The starting design, a 77-residue minibinder, laid three helices against a largely helical face of its target, a DUF2521 family protein from Bacilli.

Target: MTVITTFQEKQREKRWKFERRVLRKVSLENIQRSVRLFFQPILSFEVFTHPYLIDQSLDIAVEAYLLGAEYSRFGYFGEDEKSVLFRCERELKELYEQLESYFHLWVKDDCQYAEYEAIVAQFLYHWWKKGYEEGGKGYRLRLH

Starting binder: MREIYTKVLDKLKAFANKVLKEYADAPDDADNEIYKILESEARKLVKEAKSKYAEVIEKIALRMVRILMRLYFILRK

Computed backbone of the complex, before any changes:
Amino acid sequence: MTVITTFQEKQREKRWKFERRVLRKVSLENIQRSVRLFFQPILSFEVFTHPYLIDQSLDIAVEAYLLGAEYSRFGYFGEDEKSVLFRCERELKELYEQLESYFHLWVKDDCQYAEYEAIVAQFLYHWWKKGYEEGGKGYRLRLH
Amino acid sequence: MREIYTKVLDKLKAFANKVLKEYADAPDDADNEIYKILESEARKLVKEAKSKYAEVIEKIALRMVRILMRLYFILRK
């Protein structure tokens, strides 16, 4: 019997209502495939035997997707996509740095590949844009 | 260090699979209970590992709990 809810539990439930709603449209298989396709050029064969990097990269994709969905309201109300993306610049940089730390955990020094920055930026933008577009659909359907 | 992370995460994931299977038909308001169960197990597994890297391993394990909850949301619909 849980009669008392902490402040942390209330904040978590509020966030989870948003996450459940937005993530209902997401395919696990599509995210997993995306991770493999984007990072195949910079991942050694050895890394594919460590599924936790794949799971952790999936989490970063979900974060980017949720961020795009959350900010889609600005696009719905008239702001262009580039401007909305810029509002998310700090959060996207934090996701970039977090993904970099995951790579350092599981991948030896080989993660200094020349294409790494471009690939991660494209990965983050890809999932941000998917969330932005799906969130925008949700606004049109609810408000009309 | 990687070996220790793998041992903790393997045990956490196996435990989570059992818990999430038991809660497969539970309503959304059970999600917070599920999280508390998984969080407690994550902290227990880190403590049992007795590593000098416990703080870092705990951070990774707790983030894995978040990942598992998100996967549960995606798969549950």

All structures and binding effects described here were inferred by computation, not observed. Binder helix 1 met the target's Tyr52, Leu105 and Trp106, and helix 2 its Arg12, Trp16 and Arg20. Helix 3 crossed the target's acidic Asp59 and Glu63 and nonpolar Leu23, Leu28, Leu58 and Val62. Each mutant was made from the incumbent, the best design so far, and its mutations were kept only if it ranked higher.

L9R/Y35I changed Leu9, which touched the target's Tyr52 and Trp106, and Tyr35, which touched its Arg12 and Trp16. The mutant was predicted to lose affinity. Arg9 traded its aromatic partners for target Pro51 and Asp55, while Ile35 kept only Trp16. A new salt bridge to Asp55 apparently could not repay the lost packing.

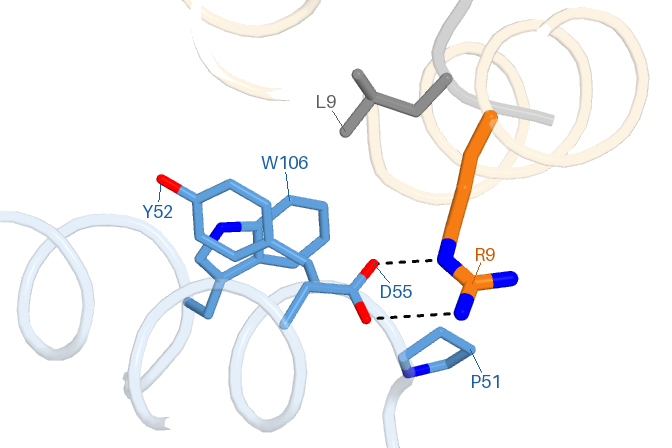
L9R beside target Tyr52, Asp55 and Trp106, with the old side chain gray, the new orange and target residues blue. Throughout, dashed lines are the polar contacts of just the one model drawn; the text counts only contacts that most of the models share.

K13R/R70S altered Lys13, paired with target Asp55, and Arg70, which bridged target Glu19, Asp59 and Glu63. Predicted recognition was poorer than the incumbent's. Arg13 kept its salt bridge, but Ser70 scarcely reached the target, so the lost bulk and pairing at position 70 were the likelier cause.

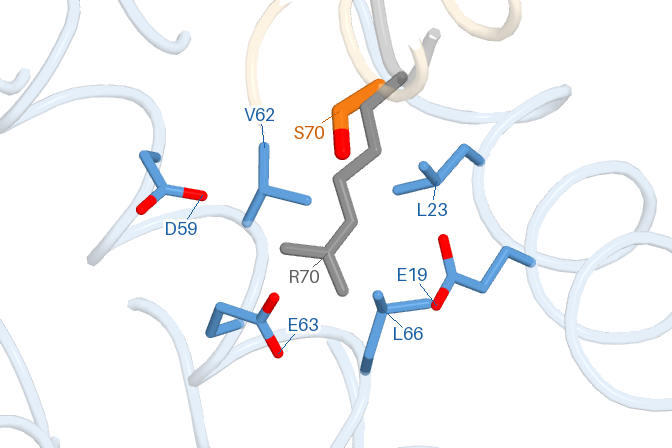
R70S among target Glu19, Leu23, Asp59, Val62 and Glu63.

N32T/Y35F replaced Asn32, hydrogen-bonded to target Arg12, and Tyr35, lying against target Arg12 and Trp16. Computed affinity did not depart from the incumbent's. Thr32 bonded to target Glu13 instead, and Phe35 kept the ring's contacts, suggesting that the hydroxyl was dispensable.

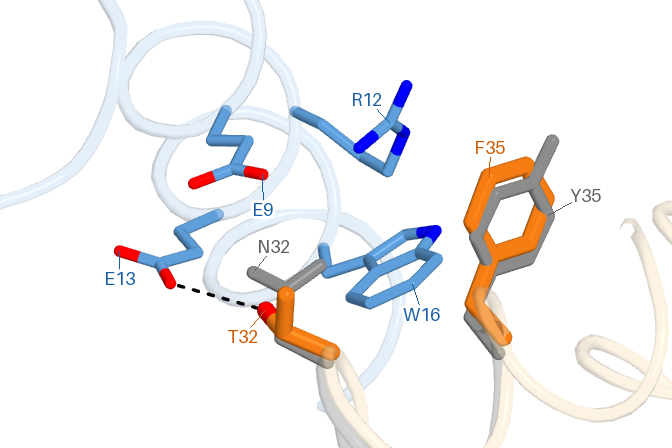
N32T/Y35F beside target Arg12, Glu13 and Trp16.

R2M/K36R changed Arg2, which touched target Trp106 and bonded to its backbone, and Lys36, paired with target Glu9. For modelled binding, the pair was neutral. Met2 lost the hydrogen bond but still met Trp106, and Arg36 preserved the salt bridge, which probably sufficed.

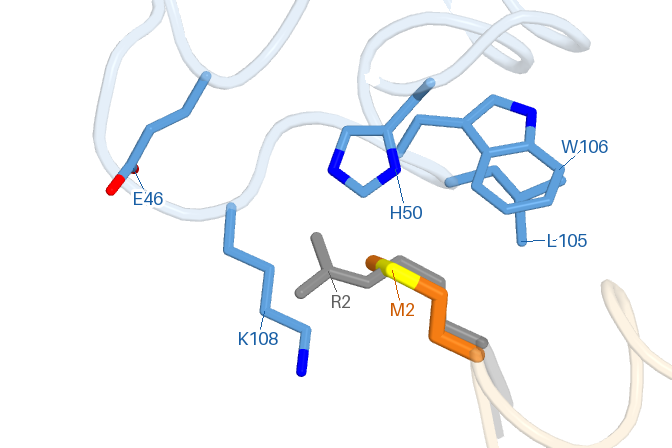
R2M near target Leu105, Trp106 and Lys108.

R2K/D28E exchanged Arg2, on target Trp106, and Asp28, on target Arg20, for residues of the same charge. The predicted verdict was no change. Lys2 held Trp106 as before, and Glu28 gained a salt bridge to Arg20, perhaps worth little in competition with water.

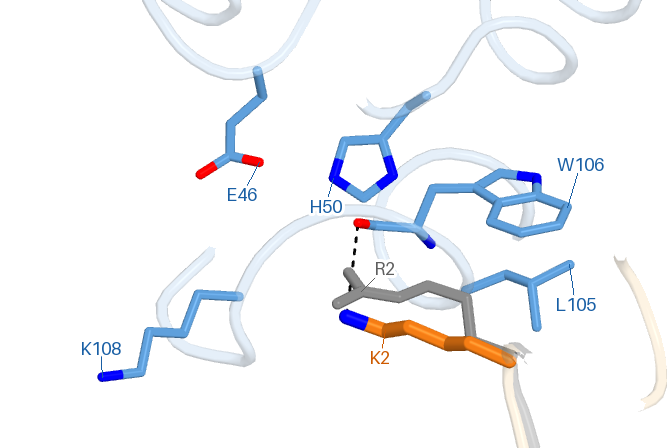
R2K near target Leu105, Trp106 and Lys108.

Y5L/V56E replaced Tyr5, resting on target Leu105 and Trp106, and Val56, which had no lasting target contact. The mutant showed improved binding in the prediction and became the incumbent. Leu5 kept the same partners, Glu56 stayed out of the interface, and binder Arg2 moved its hydrogen bond to the backbone of Leu105. Leucine may have fitted this nonpolar patch better, or glutamate may have favored the helix more than valine did. The contacts could not separate the two.

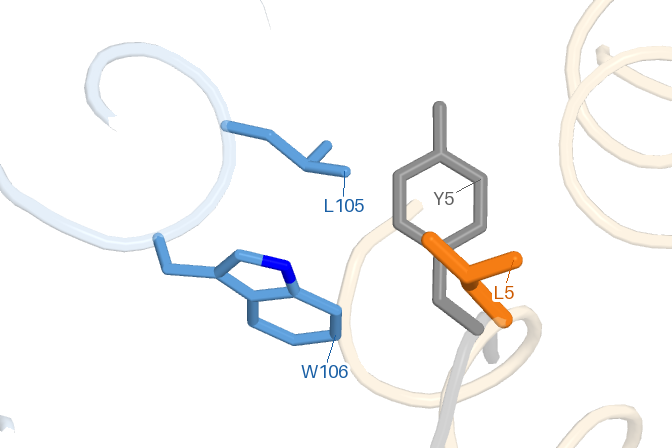
Y5L against target Leu105 and Trp106.

L9M/N32F changed Leu9, against target Tyr52, and Asn32, bonded to target Arg12. The binder was predicted to lose affinity. Met9 still touched Tyr52 but lost a backbone hydrogen bond to it, while Phe32 exchanged its bond for contact with target Glu9, Arg12, Glu13 and Trp16. Either loss could have outweighed the broader contact.

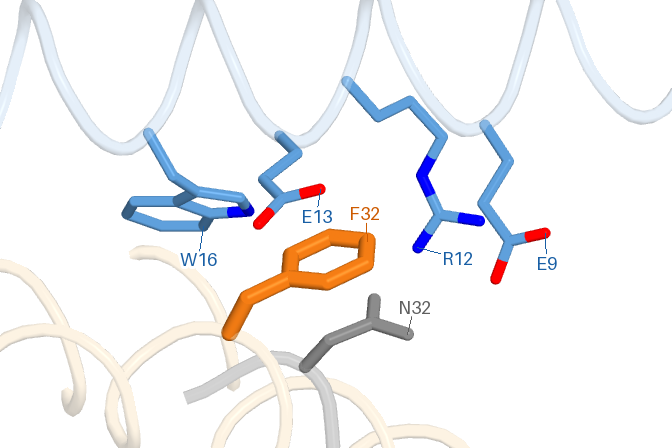
N32F among target Glu9, Arg12, Glu13 and Trp16.

L5K/D28E altered Leu5, on target Leu105 and Trp106, and Asp28, on target Arg20. Modelled recognition fell below the incumbent's. Lys5 lost Trp106, while Glu28 again paired with Arg20. Since D28E had been tolerated earlier, placing a charge on the nonpolar patch was the likelier cost.

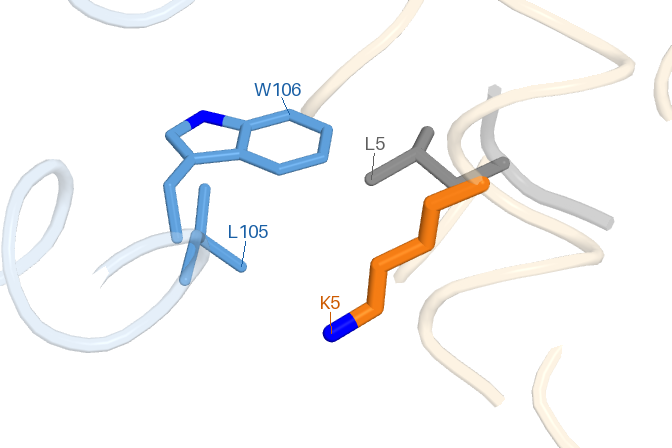
L5K beside target Leu105 and Trp106.

L5A/L9V shortened the leucines covering target Leu105, Trp106 and Tyr52. Computed affinity declined from the incumbent's. Ala5 only grazed Trp106, and although Val9 still met Tyr52, binder Met64 no longer did. The smaller side chains probably left this surface loosely covered.

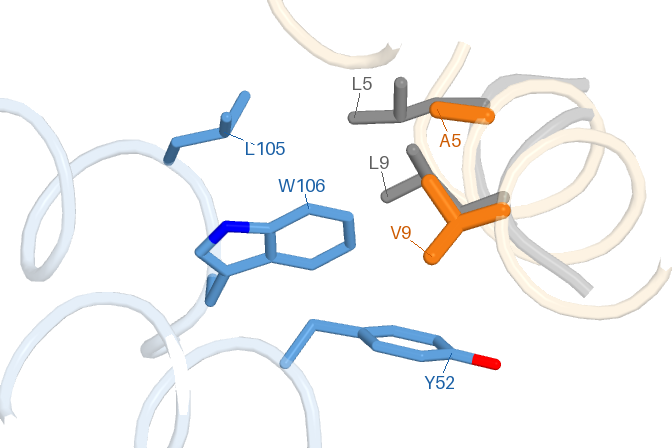
L5A/L9V beside target Tyr52, Leu105 and Trp106.

D31E/M64E changed Asp31, which met target Trp16 and Arg20, and Met64, which leaned on target Tyr52. The pair was detrimental to predicted binding. Glu31 kept its partners, whereas Glu64 left Tyr52 and sat near target Asp55, suggesting lost packing compounded by charge repulsion.

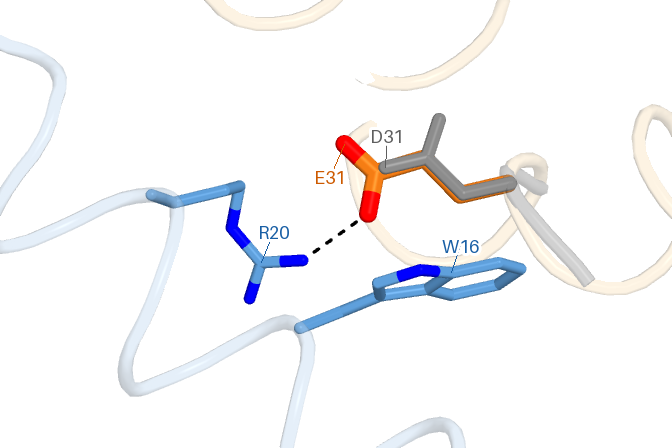
D31E beside target Trp16 and Arg20.

R63S/K77G removed Arg63, hydrogen-bonded to target Gln98, and Lys77, which brushed target Arg24. No change in binding was predicted. Ser63 made no stable contact and Gly77 remained marginal, so neither long basic side chain appeared essential.

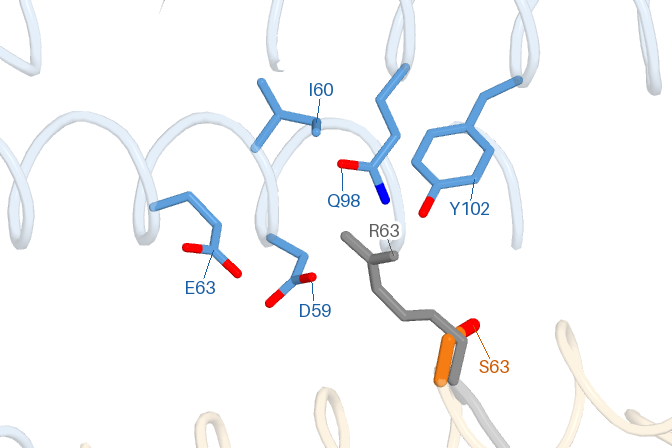
R63S near target Asp59, Gln98 and Tyr102.

D10E/L71F enlarged Asp10, hydrogen-bonded to target Tyr52, and Leu71, against target Leu58. The mutant showed unchanged binding in the model. Phe71 added target Leu28 and Asp55, but Glu10 kept only the backbone bond, and other contacts with Tyr52 lapsed. Gains and losses may have cancelled.

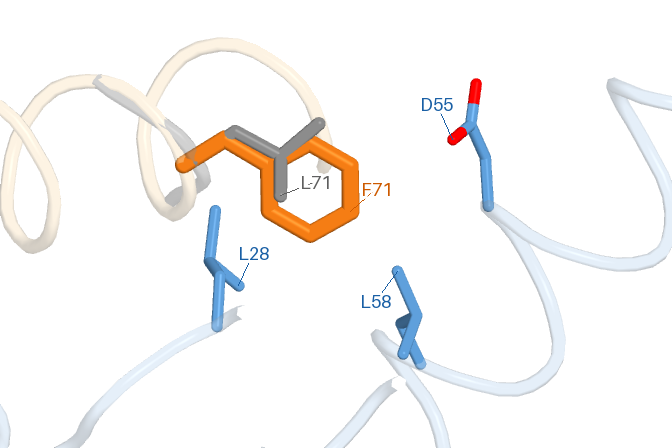
L71F among target Leu28, Asp55 and Leu58.

R2Y/R63T replaced Arg2, at target Leu105 and Trp106, and Arg63, at target Gln98. The binder was expected to keep its affinity. Tyr2 stayed on Trp106 and Thr63 merely skimmed target Tyr102, again implying that these arginines' hydrogen bonds contributed little.

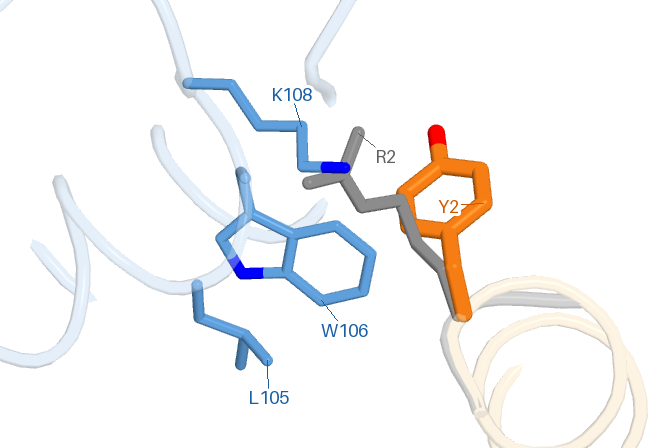
R2Y near target Leu105, Trp106 and Lys108.

R2L/M64I changed Arg2, on target Leu105 and Trp106, together with Met64, on target Tyr52. Predicted recognition was weaker than the incumbent's. Leu2 touched both of its old partners, but Ile64 hardly reached Tyr52. Given the earlier tolerance at position 2, the shorter, branched isoleucine was the more plausible cause.

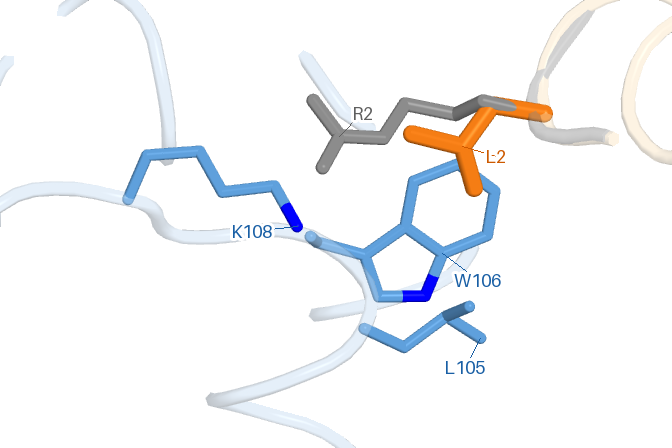
R2L near target Leu105, Trp106 and Lys108.

R2Q/N32L altered Arg2, bonded to the backbone of target Leu105, and Asn32, bonded to target Arg12. Computed affinity stayed level with the incumbent's. Gln2 reproduced the arginine's contacts, and Leu32 settled against target Glu9 and Trp16, perhaps offsetting its lost hydrogen bond.

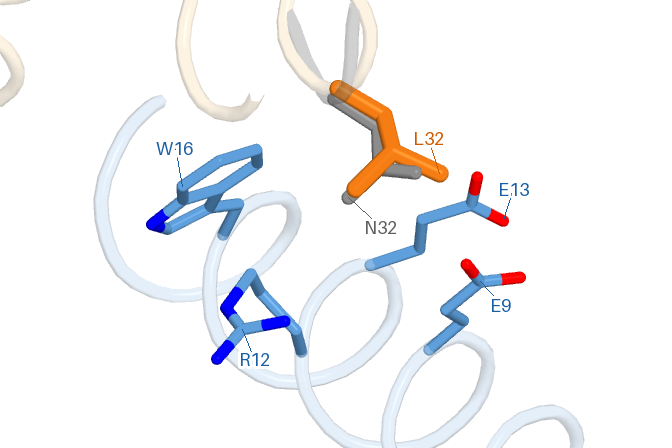
N32L among target Glu9, Arg12, Glu13 and Trp16.

L9M/M69N changed Leu9, on target Tyr52, and Met69, on target Trp16. For modelled binding, the combination was harmful. Met9 again lacked the backbone bond to Tyr52, binder Met64 slipped off that ring, and Asn69 made only faint contact with Trp16. Poorer coverage of either aromatic residue could have been responsible.

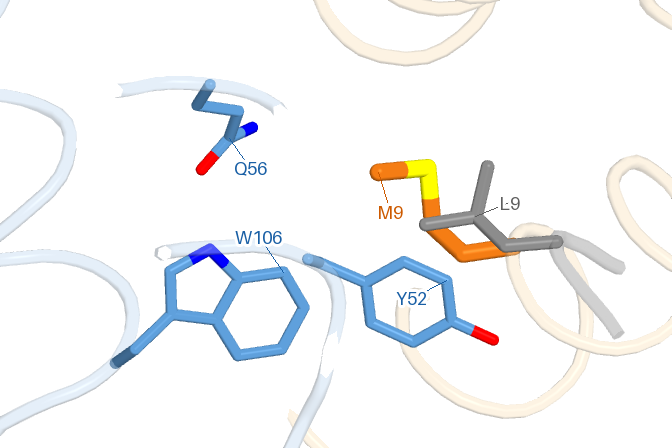
L9M near target Tyr52, Gln56 and Trp106.

N32Q/L75E replaced Asn32, bonded to target Arg12, and Leu75, against target Leu28. The computed verdict for binding was no change. Gln32 kept its bond and reached target Trp16 and the Glu9 backbone. Glu75 still touched Leu28, possibly through the nonpolar stem of its side chain.

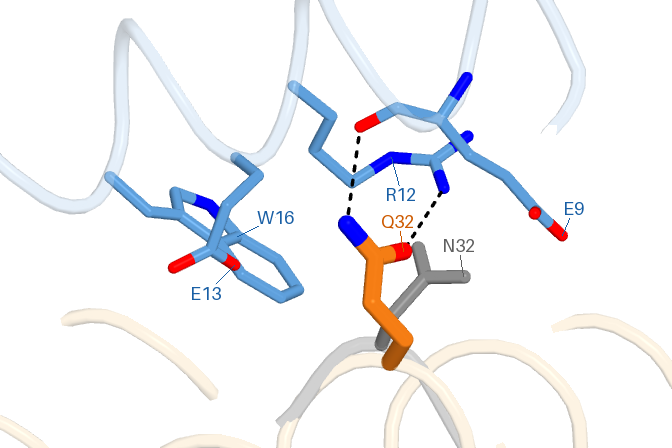
N32Q among target Glu9, Arg12, Glu13 and Trp16.

N32Q/R66K combined the same mutation near target Arg12 with one at Arg66, which bridged target Asp59 and Glu63. The mutant showed unaltered predicted binding. Gln32 again spread to target Glu9 and Trp16, while Lys66 paired only with Glu63. These effects were presumably small or offsetting.

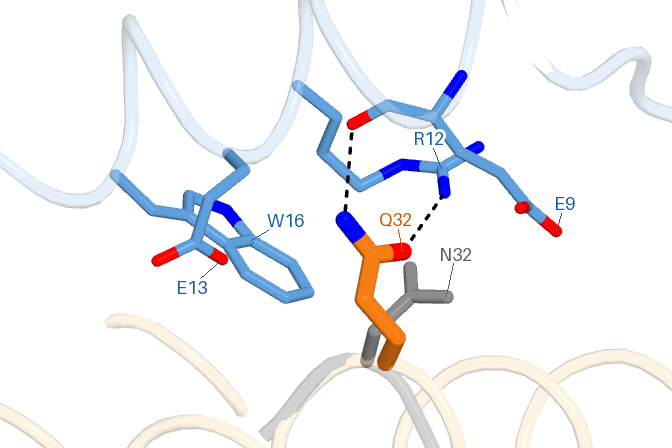
N32Q beside target Glu9, Arg12, Glu13 and Trp16.

I67F/R70Y replaced Ile67, against target Asp55, Gln56 and Asp59, and Arg70, which bridged target Glu19, Asp59 and Glu63 but lay near target Arg15. The binder was predicted to gain affinity, and both mutations were kept. Phe67 lay on target Asp55, Leu58 and Asp59. Tyr70 covered target Leu23, Val62 and Leu66 and hydrogen-bonded to Glu63. Burying nonpolar surface seemed to outweigh the lost salt bridges, an exchange that serine at position 70 could not offer, though neither ring was tested alone.

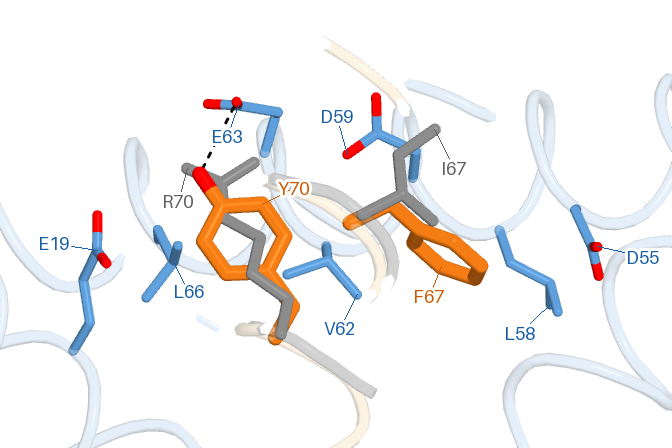
I67F/R70Y among target Asp55, Leu58, Asp59, Val62, Glu63 and Leu66.

The best design overall carried Y5L/V56E/I67F/R70Y. It ranked far above the start in predicted binding, and its interface was modelled with confidence.

Final binder: MREILTKVLDKLKAFANKVLKEYADAPDDADNEIYKILESEARKLVKEAKSKYAEEIEKIALRMVRFLMYLYFILRK

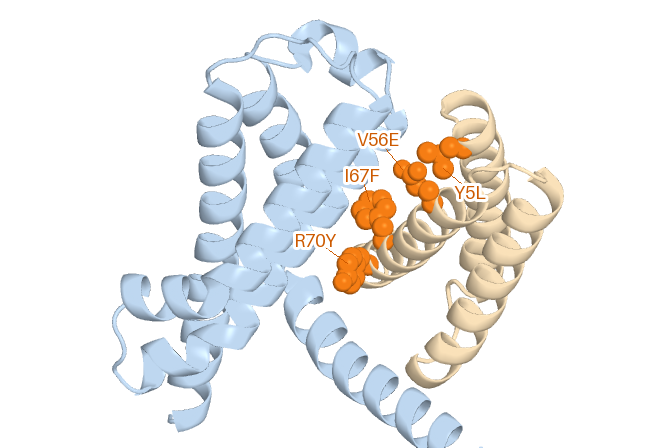
The final complex, with the target pale blue, the binder pale orange and side chains that differ from the start as orange spheres.

The predictions favored a binder that covered this target's nonpolar surface, even where charged residues surrounded it. On helix 3, that meant Phe67 and Tyr70 together over target Leu23, Leu58, Val62 and Leu66, with the tyrosine hydroxyl bonded to target Glu63. On helix 1, it meant Leu5, introduced alongside Glu56, on target Leu105 and Trp106, and Leu9 sharing target Tyr52 with binder Met64. The binder's Met69 and an aromatic residue at position 35 covered target Trp16. Its Phe73 and Ile74 also lined the interface but were never varied, and the salt bridges from positions 13, 31, 36 and 66 were tested only with like-charged replacements.

Binder positions 2 and 63 accepted varied side chains, as did position 32, with the possible exception of phenylalanine, but none of these changes brought a predicted gain. The predictions disfavored mutants with a small or charged residue at position 5, arginine, methionine or valine at 9, glutamate or isoleucine at 64, isoleucine at 35, asparagine at 69 or serine at 70. Because mutations always came in pairs, each preference at a single position remained an inference.